Student: The target is a Rieske domain-containing protein from Deinococcus, and the binder is a nanobody of 119 residues. I have both starting sequences here.
Target sequence: MNETNTNRRHFLKLTAATGAAVGLASTVGRAGAQAAASPAKPGDLLIYQDGAKKGQPVKLADLKVGVAVWAAVADPATKQPRDAAKGGVVIVKLASGKVKASSKPNALGDVVAYSALCTHQGCPTKEIGSLGQGKGNIICTCHGSIFDPGDNAKVLGGPAPRRLAALPLKKDDSGQLVAKAAFTGKVGS
Starting nanobody sequence: QVQLVESGGGLVQAGGSLRLSCAASGIISSINNMGWYRQAPGKERELVAGIILKGGSTYYADSVKGRFTISRDNAKNTVYLQMNSLKPEDTAVYYCAALIMGPGVYYYWGQGTQVTVSS

Predicted structure:
Amino acid sequence: MNETNTNRRHFLKLTAATGAAVGLASTVGRAGAQAAASPAKPGDLLIYQDGAKKGQPVKLADLKVGVAVWAAVADPATKQPRDAAKGGVVIVKLASGKVKASSKPNALGDVVAYSALCTHQGCPTKEIGSLGQGKGNIICTCHGSIFDPGDNAKVLGGPAPRRLAALPLKKDDSGQLVAKAAFTGKVGS
Amino acid sequence: QVQLVESGGGLVQAGGSLRLSCAASGIISSINNMGWYRQAPGKERELVAGIILKGGSTYYADSVKGRFTISRDNAKNTVYLQMNSLKPEDTAVYYCAALIMGPGVYYYWGQGTQVTVSS
């Protein structure tokens, strides 16, 4: 029973993969799309990647306006970061009224999250600038790209060719931030 | 602390070419990127092209790729924008920019040079 059931599942997976030879393009396309488009899954937990709270779930109540949080996107059961979501996200709580219409579908109130991989060359976009045209905006520390966190991370300057992909947010029953959906576009370069 | 002087703007017919120049002076060792932005009447200032001084990598707005080329003369701290196949929608004031990174991102701007492309 168990051997036959295991072999049938193994053959069914191989048969489904072989039977999905008609869908091999969809499997290859899905793998390619996942690598290019959106590595996160709904319900994924956001976990601090640095600081005193490293390894802890990010709670909505702990966020401060204008203070960026760099977080991993992690499997909620294992708390292991997803490989395809490397770089994680930058989480920003904006002042009241600063989340524009383009960001509202992905925001949790005044809180937004974006990929922390710059669309130029994949450098970290995990900080809010404190000076110049970067003040209050997400900055890339490699080549000076600037992204508007209130306007769907659109590029304000520098070499980045595209906005940062948004991670749609919700909170769970414990007040922890979780992904509501996959990233809204291509992550990184 | 950085001075930027643009030159080379003017009036040109559609399909024509212009070459803009931007000379940097002052405390130029801290400049990370140089580039060009433009602003048409009633529009926001937008990126045109840039060059990362370390390594020489270039970047372009989609609207100008294949038509515009940014380059630099390392010896003169000067960047150039070769603008070919000009269109009326390229009409704008073109600003040279020097980008300095720190706890933020800070731009120095030139005074701008007018480019007008007639039909």
How does the starting design sit on the target?

Tutor: Mostly through CDR3, the nanobody's long third loop. Rieske domains typically hold an iron-sulfur cluster, and the modelled site includes cysteine and histidine segments of the kind that surround one. In CDR3, Leu99 rests on the target's Gly144, Met101 covers the target's Thr141 to Gly144, and Val105 sits against the target's Ile139, Gly144 and Ile146 while its backbone pairs with Gln133 and Gly134. Tyr106 and Tyr107 extend the contact, with Tyr107's side chain hydrogen-bonding to the backbone of the target's Gly158. CDR2 adds Ile52 on the target's His143 and Tyr59 on its Gly158 and Pro159. Asn33 in CDR1 and Tyr37 in the framework each send a side-chain hydrogen bond to the target's backbone, at His143 and Gly158 respectively. Bear in mind that both the structures and the outcomes we discuss are computed; no laboratory experiment has tested them.

Student: The first trial has one mutation, Met101 to Thr. It swaps a long, greasy side chain for a short, partly polar one in CDR3. What happens?

Tutor: It roughly matches the starting design in silico, so the starting design remains the incumbent. Met101 touches four target residues, Thr141, Cys142, His143 and Gly144. Thr101 keeps only Thr141, adding a side-chain hydrogen bond to that residue's backbone. The new polar contact may offset the lost coverage, but the contacts alone don't settle it.

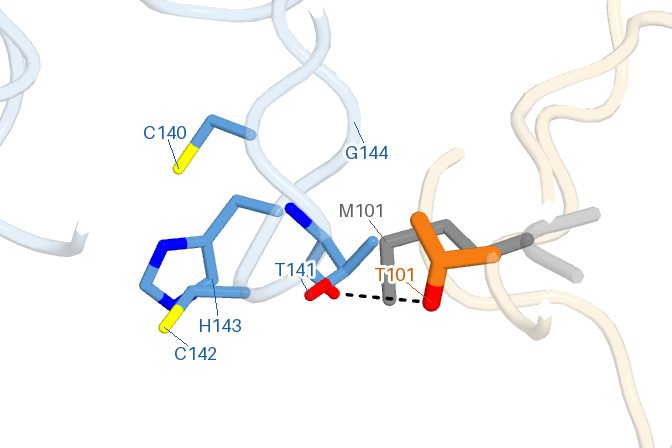
Met101 to Thr in close-up, with the old side chain in gray, the new one in orange and the target's Cys140, Thr141, Cys142, His143 and Gly144 in blue. The close-ups each come from a single predicted structure, whose polar contacts are dashed; the text follows the consensus of the predictions, so the two can differ.

Student: Next is Gly104 to Leu, also in CDR3. Glycine has no side chain, so would leucine add useful contact?

Tutor: The variant underperforms the incumbent in silico, and the incumbent stays. Gly104 makes only slight contact with the target's Gly129, Ser130, Leu131 and Ile139. Leu104 has no reliably modelled placement, so its contacts can't be read. A plausible reason is size: a bulky side chain may not fit where glycine passes close to the target.

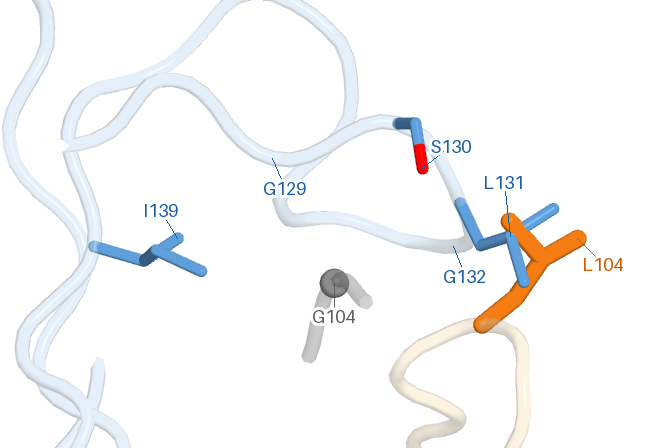
Gly104 to Leu, laid onto the earlier design's pose, near the target's Gly129, Ser130, Leu131, Gly132 and Ile139.

Student: The third trial takes Val105 to Tyr. Valine already sits among the target's Ile139, Gly144 and Ile146. Does a larger aromatic ring help there?

Tutor: It outperforms the incumbent in silico and becomes the new incumbent. Tyr105 keeps all three of those contacts and the backbone pairing with the target's Gln133, though not the pairing with Gly134. Its side chain also hydrogen-bonds to the backbone of the target's Cys140. Nearby, the nanobody's Pro103 loses its contacts with the target's Ser130 and Leu131. The likely gain is that tyrosine combines a broad nonpolar ring with a polar group, which valine lacks.

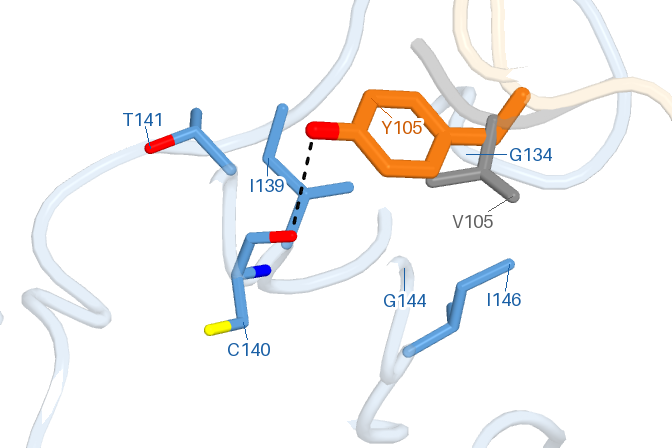
Val105 to Tyr beside the target's Gly134, Ile139, Cys140, Thr141, Gly144 and Ile146.

Student: Now CDR2, with Tyr59 to Arg. Tyr59 lies on the target's Gly158 and Pro159. How does arginine fare?

Tutor: Arg59 underperforms in silico, so the design with Tyr105 is kept. The model gives no trustworthy position for the arginine, which leaves no new contacts to interpret. One inference is that a flexible, charged chain is a poorer partner for proline and glycine than a flat aromatic ring.

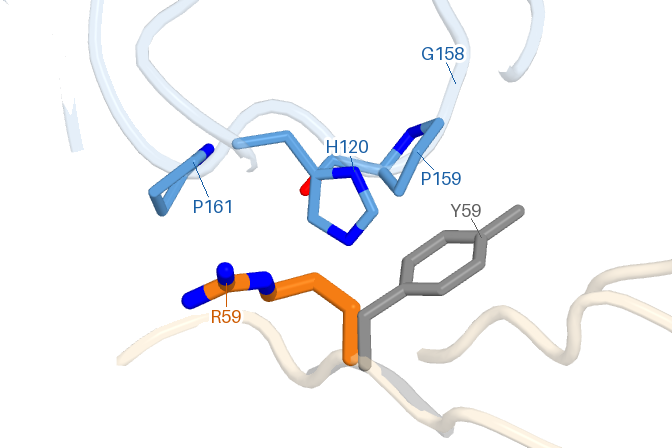
Tyr59 to Arg, laid onto the earlier design's pose, near the target's His120, Gly158, Pro159 and Pro161.

Student: Then CDR1: Asn33 to Met. Asn33's side chain hydrogen-bonds to the backbone of the target's His143, and methionine is similar in length but nonpolar.

Tutor: This one underperforms by a wide margin in silico, and the incumbent is unchanged. Methionine's side chain can't replace asparagine's hydrogen bond, which may be part of the cost. Met33 is not placed with confidence, so what it does instead is unknown.

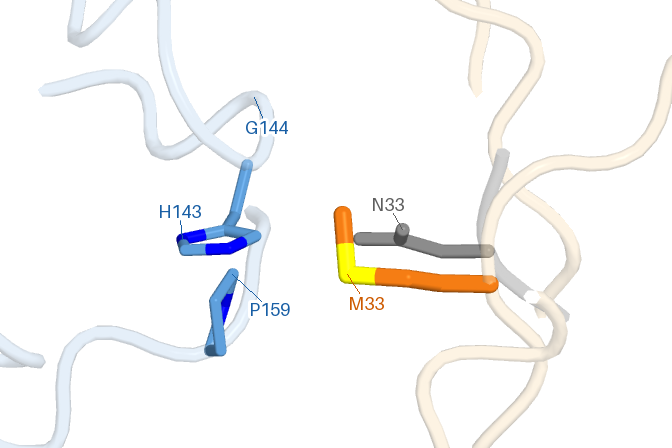
Asn33 to Met beside the target's His143, Gly144 and Pro159.

Student: Back to position 104, this time Gly104 to Ile. The incumbent now has Tyr105 next door. Does that change things?

Tutor: The variant falls far short of the incumbent in silico, so glycine stays. In this background Gly104 only brushes the target's Leu131, and Ile104 can't be placed dependably. As with leucine, the simplest inference is that a bulky side chain doesn't suit this position.

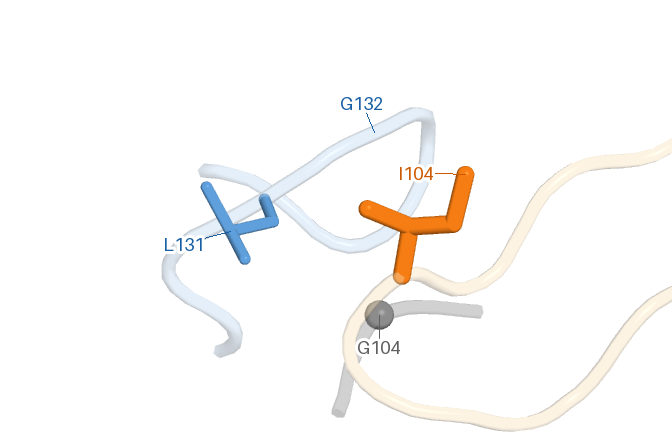
Gly104 to Ile beside the target's Leu131 and Gly132.

Student: Trial seven is Tyr105 to Lys. Lysine is long and can form hydrogen bonds, so could it stand in for tyrosine?

Tutor: It underperforms heavily in silico, and Tyr105 is retained. Tyrosine touches the target's Ile139, Gly144 and Ile146 and hydrogen-bonds to Cys140's backbone, whereas Lys105 has no dependable pose. Lysine's positive charge is probably unwelcome against those largely nonpolar neighbors.

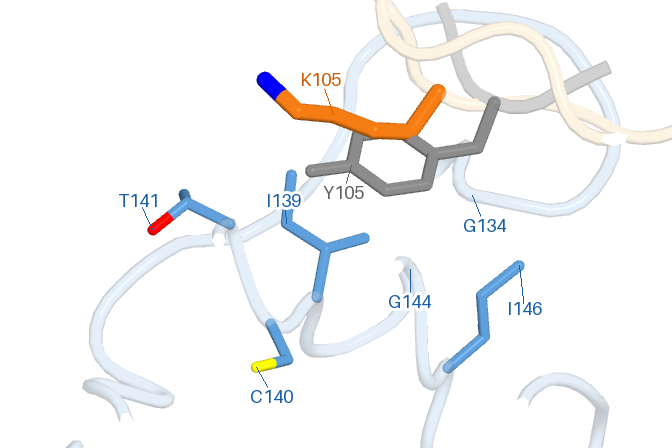
Tyr105 to Lys beside the target's Gly134, Ile139, Cys140, Thr141, Gly144 and Ile146.

Student: The next trial has two mutations, Met101 to Phe and Tyr107 to Leu. The second removes a side chain that hydrogen-bonds to the backbone of the target's Gly158. Where does the pair land?

Tutor: Together they outperform the incumbent in silico, and both are carried forward. Phe101 holds the target's Cys142, His143 and Gly144 but drops Thr141. Leu107 keeps the target's Ile146 and Gly157 while losing Tyr107's hydrogen bonds to Gln133 and Gly158. Meanwhile Tyr105 gains a backbone pairing with the target's Leu131 and contact with its Gly134, and Ile52 loses Pro159. An aromatic ring beside Cys142 and His143 may help, but this trial can't divide the credit between the two mutations.

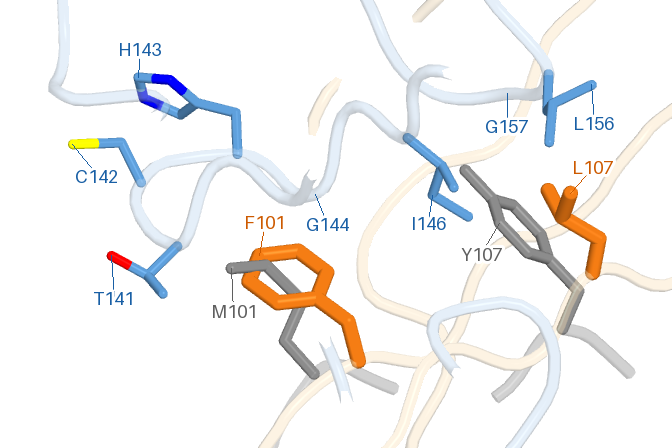
Met101 to Phe and Tyr107 to Leu beside the target's Thr141, Cys142, His143, Gly144, Ile146, Leu156 and Gly157.

Student: Position 59 returns with Tyr59 to Asp, a small, negatively charged residue. In the incumbent, Tyr59 rests on the target's Pro159.

Tutor: Aspartate underperforms in silico, so Tyr59 stays. Asp59 leaves Pro159 and touches the target's His120 instead, while the nanobody's Leu47 picks up contact with the target's Pro161. Those new contacts don't appear to compensate, perhaps because a small charged group covers proline less well than an aromatic ring.

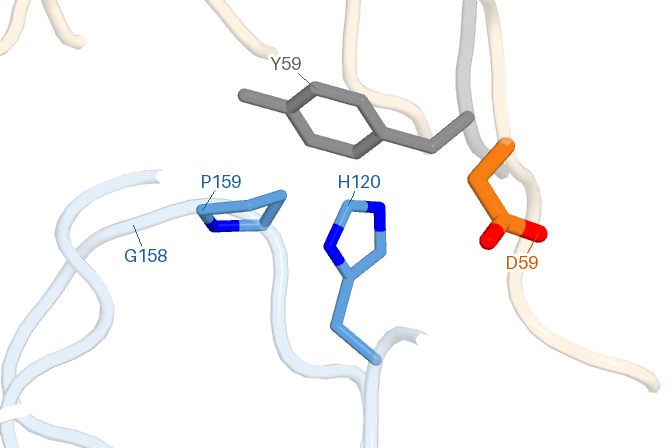
Tyr59 to Asp beside the target's His120, Gly158 and Pro159.

Student: Another pair: Pro103 to Tyr with Tyr105 to Ser. Could a tyrosine at 103 make up for losing the one at 105?

Tutor: The pair underperforms by a large margin in silico, and neither mutation is kept. Tyr103 makes only the same faint contact with the target's Leu131 that Pro103 did. Ser105 keeps its backbone pairing and even adds Gly134, but its side chain now reaches only the target's Ile146. The nanobody's Leu107 also loses Ile146 and Gly157. Serine's small size is a reasonable suspect, although the two mutations aren't separated here.

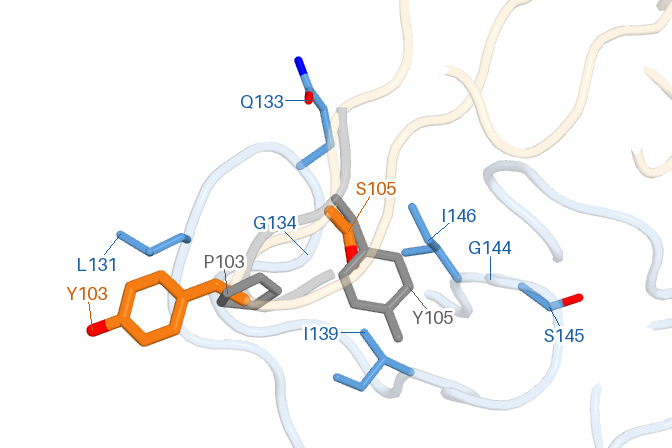
Pro103 to Tyr and Tyr105 to Ser beside the target's Leu131, Gln133, Gly134, Ile139, Gly144, Ser145 and Ile146.

Student: In CDR2, Ile52 to Phe comes next. Isoleucine touches only the target's His143 at this stage. Does the ring help or get in the way?

Tutor: It outperforms the incumbent in silico and takes its place. Phe52 spans the target's His120, His143 and Pro159, and the nanobody's Leu47 gains contact with the target's Pro161. Asn33's hydrogen bond to His143 is lost, yet the design still comes out ahead. The likely reason is that a larger aromatic surface suits a patch of histidines and proline.

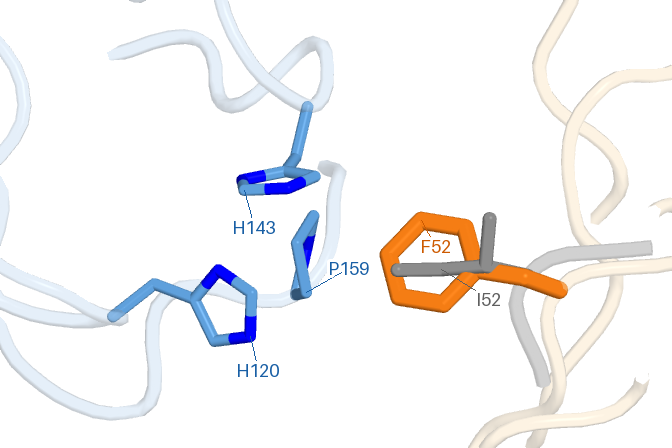
Ile52 to Phe beside the target's His120, His143 and Pro159.

Student: Now Tyr105 to Leu. Unlike lysine or serine, leucine is both sizable and greasy.

Tutor: Even so, it trails far behind the incumbent in silico, and tyrosine stays. Leu105 retains the backbone pairing with the target's Leu131 and Gln133, plus contact with its Ile139, Gly144 and Ile146. What disappears is the contact with Gly134 and the side-chain hydrogen bond to Cys140's backbone. Greasiness alone therefore seems insufficient here; tyrosine's polar group and ring probably both matter.

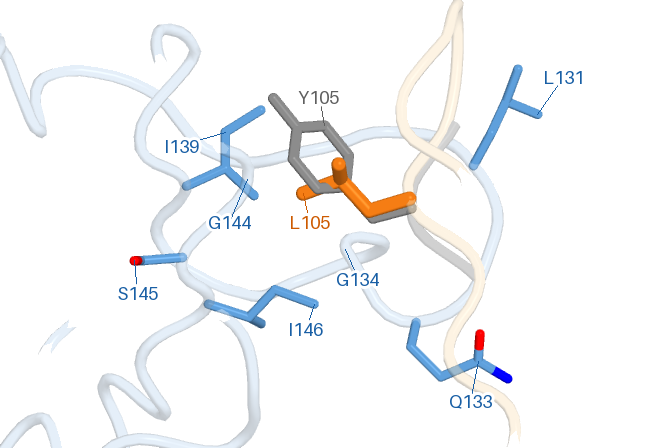
Tyr105 to Leu beside the target's Leu131, Gln133, Gly134, Ile139, Gly144, Ser145 and Ile146.

Student: What about Leu99 to Ala, at the start of CDR3? Leu99 has just one listed contact, the target's Gly144.

Tutor: Alanine underperforms greatly in silico, so Leu99 remains. Ala99 isn't confidently positioned. Its smaller side chain presumably leaves part of the space that leucine fills empty, though one lost contact hardly explains so large a drop.

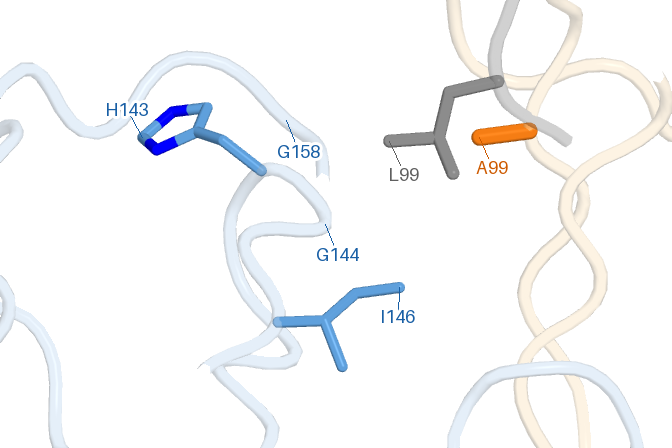
Leu99 to Ala beside the target's His143, Gly144, Ile146 and Gly158.

Student: The following trial changes Phe101 to Leu, with Leu107 left in place. So this looks at position 101 alone?

Tutor: Yes, and leucine underperforms the incumbent in silico, so Phe101 is kept. Leu101 holds only the target's Gly144, giving up Cys142 and His143. Leu107 gains the target's Gln133, while Tyr105 loses Gly134. The result supports a benefit from the larger aromatic side chain at 101, at least relative to leucine.

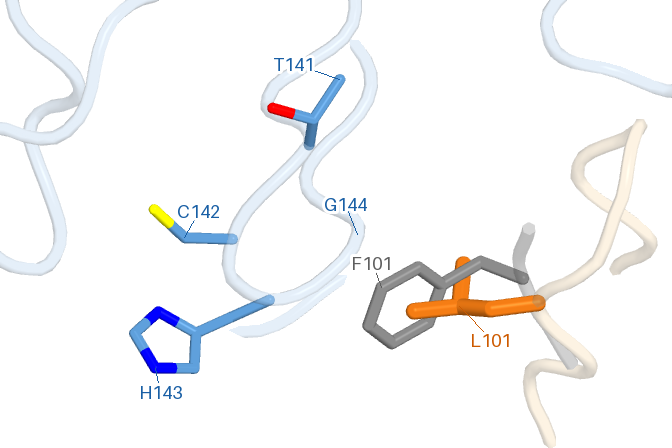
Phe101 to Leu beside the target's Thr141, Cys142, His143 and Gly144.

Student: And Phe101 to Asp, which puts a negative charge in the same place?

Tutor: It underperforms by a wide margin in silico, leaving the incumbent as it was. Asp101 merely grazes the target's Gly144. Tyr105 also loses its pairing with the target's Leu131 and its hydrogen bond to Cys140's backbone. A short, charged side chain is probably a poor substitute for a broad nonpolar ring.

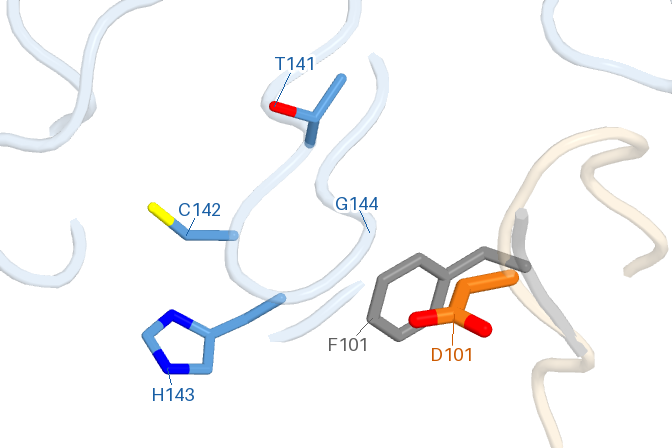
Phe101 to Asp beside the target's Thr141, Cys142, His143 and Gly144.

Student: Here is another double change: Tyr105 to Ser and Tyr106 to Lys. Tyr106 sits on the target's Gly132.

Tutor: The pair lands far below the incumbent in silico, and both tyrosines stay. Neither new residue has a dependable pose. Losing tyrosine's large ring at 105 is a likely contributor, but lysine's share at 106 can't be isolated.

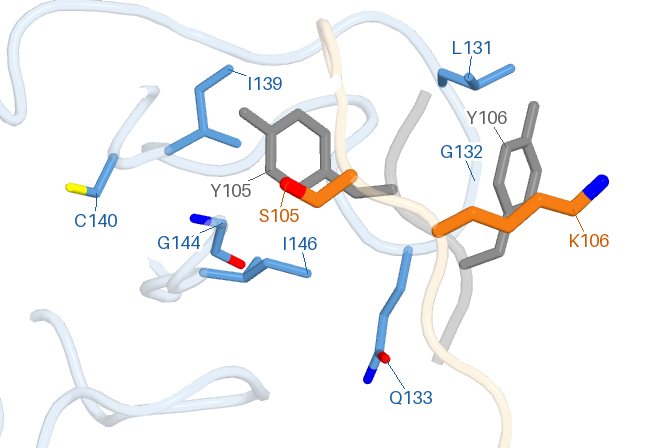
Tyr105 to Ser and Tyr106 to Lys beside the target's Leu131, Gly132, Gln133, Ile139, Cys140, Gly144 and Ile146.

Student: Then Phe101 to Leu together with Tyr105 to Gly. The leucine has been seen alone; the glycine is new.

Tutor: Together they underperform very heavily in silico, so the incumbent stands. Neither replacement is placed reliably. Leucine alone already underperforms, and glycine removes the whole side chain at 105, so both changes plausibly contribute.

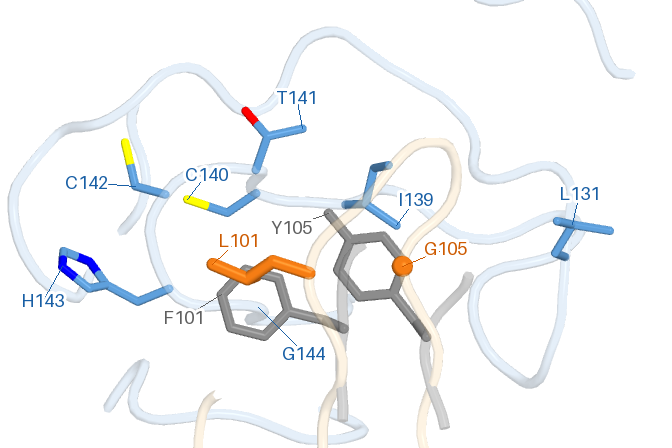
Phe101 to Leu and Tyr105 to Gly beside the target's Leu131, Ile139, Cys140, Thr141, Cys142, His143 and Gly144.

Student: Which design does that leave on top?

Tutor: The one carrying Phe52, Phe101, Tyr105 and Leu107. It outperforms the starting design by a wide margin in silico, and its interface is modelled with confidence.
Final nanobody sequence: QVQLVESGGGLVQAGGSLRLSCAASGIISSINNMGWYRQAPGKERELVAGIFLKGGSTYYADSVKGRFTISRDNAKNTVYLQMNSLKPEDTAVYYCAALIFGPGYYLYWGQGTQVTVSS

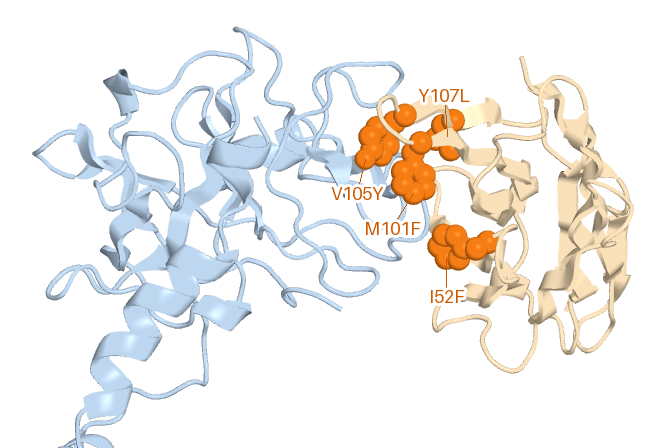
The whole final complex, with the target in pale blue, the nanobody in pale orange and the side chains that differ from the start as orange spheres.

Student: So what does this target want from a binder?

Tutor: The predictions favor a mostly nonpolar, aromatic surface, with polar groups where they can meet the target's backbone. Position 105 is the clearest case: tyrosine improves on valine, and every later replacement, whether lysine, leucine, or serine and glycine in pairs, falls far behind. At 101, phenylalanine is favored over leucine and especially aspartate, while methionine and threonine are about equal in the starting design. At 52, phenylalanine beats isoleucine by covering the target's His120, His143 and Pro159. At 59, tyrosine is preferred to either charge beside Pro159, and at 99 leucine is preferred to alanine.

Student: And what should a designer avoid?

Tutor: Bulk at 104, where both leucine and isoleucine do worse than glycine, and charge at 59, 101 or 105. Be careful with Asn33: methionine is strongly disfavored there, yet the later gain from Phe52 comes despite losing asparagine's hydrogen bond. Leu107 is accepted alongside Phe101, but its own effect is untested, as are the separate effects of changing Pro103 and Tyr106. These are leanings in a model, useful for choosing what to test next, and whether any of these nanobodies really binds is still unknown.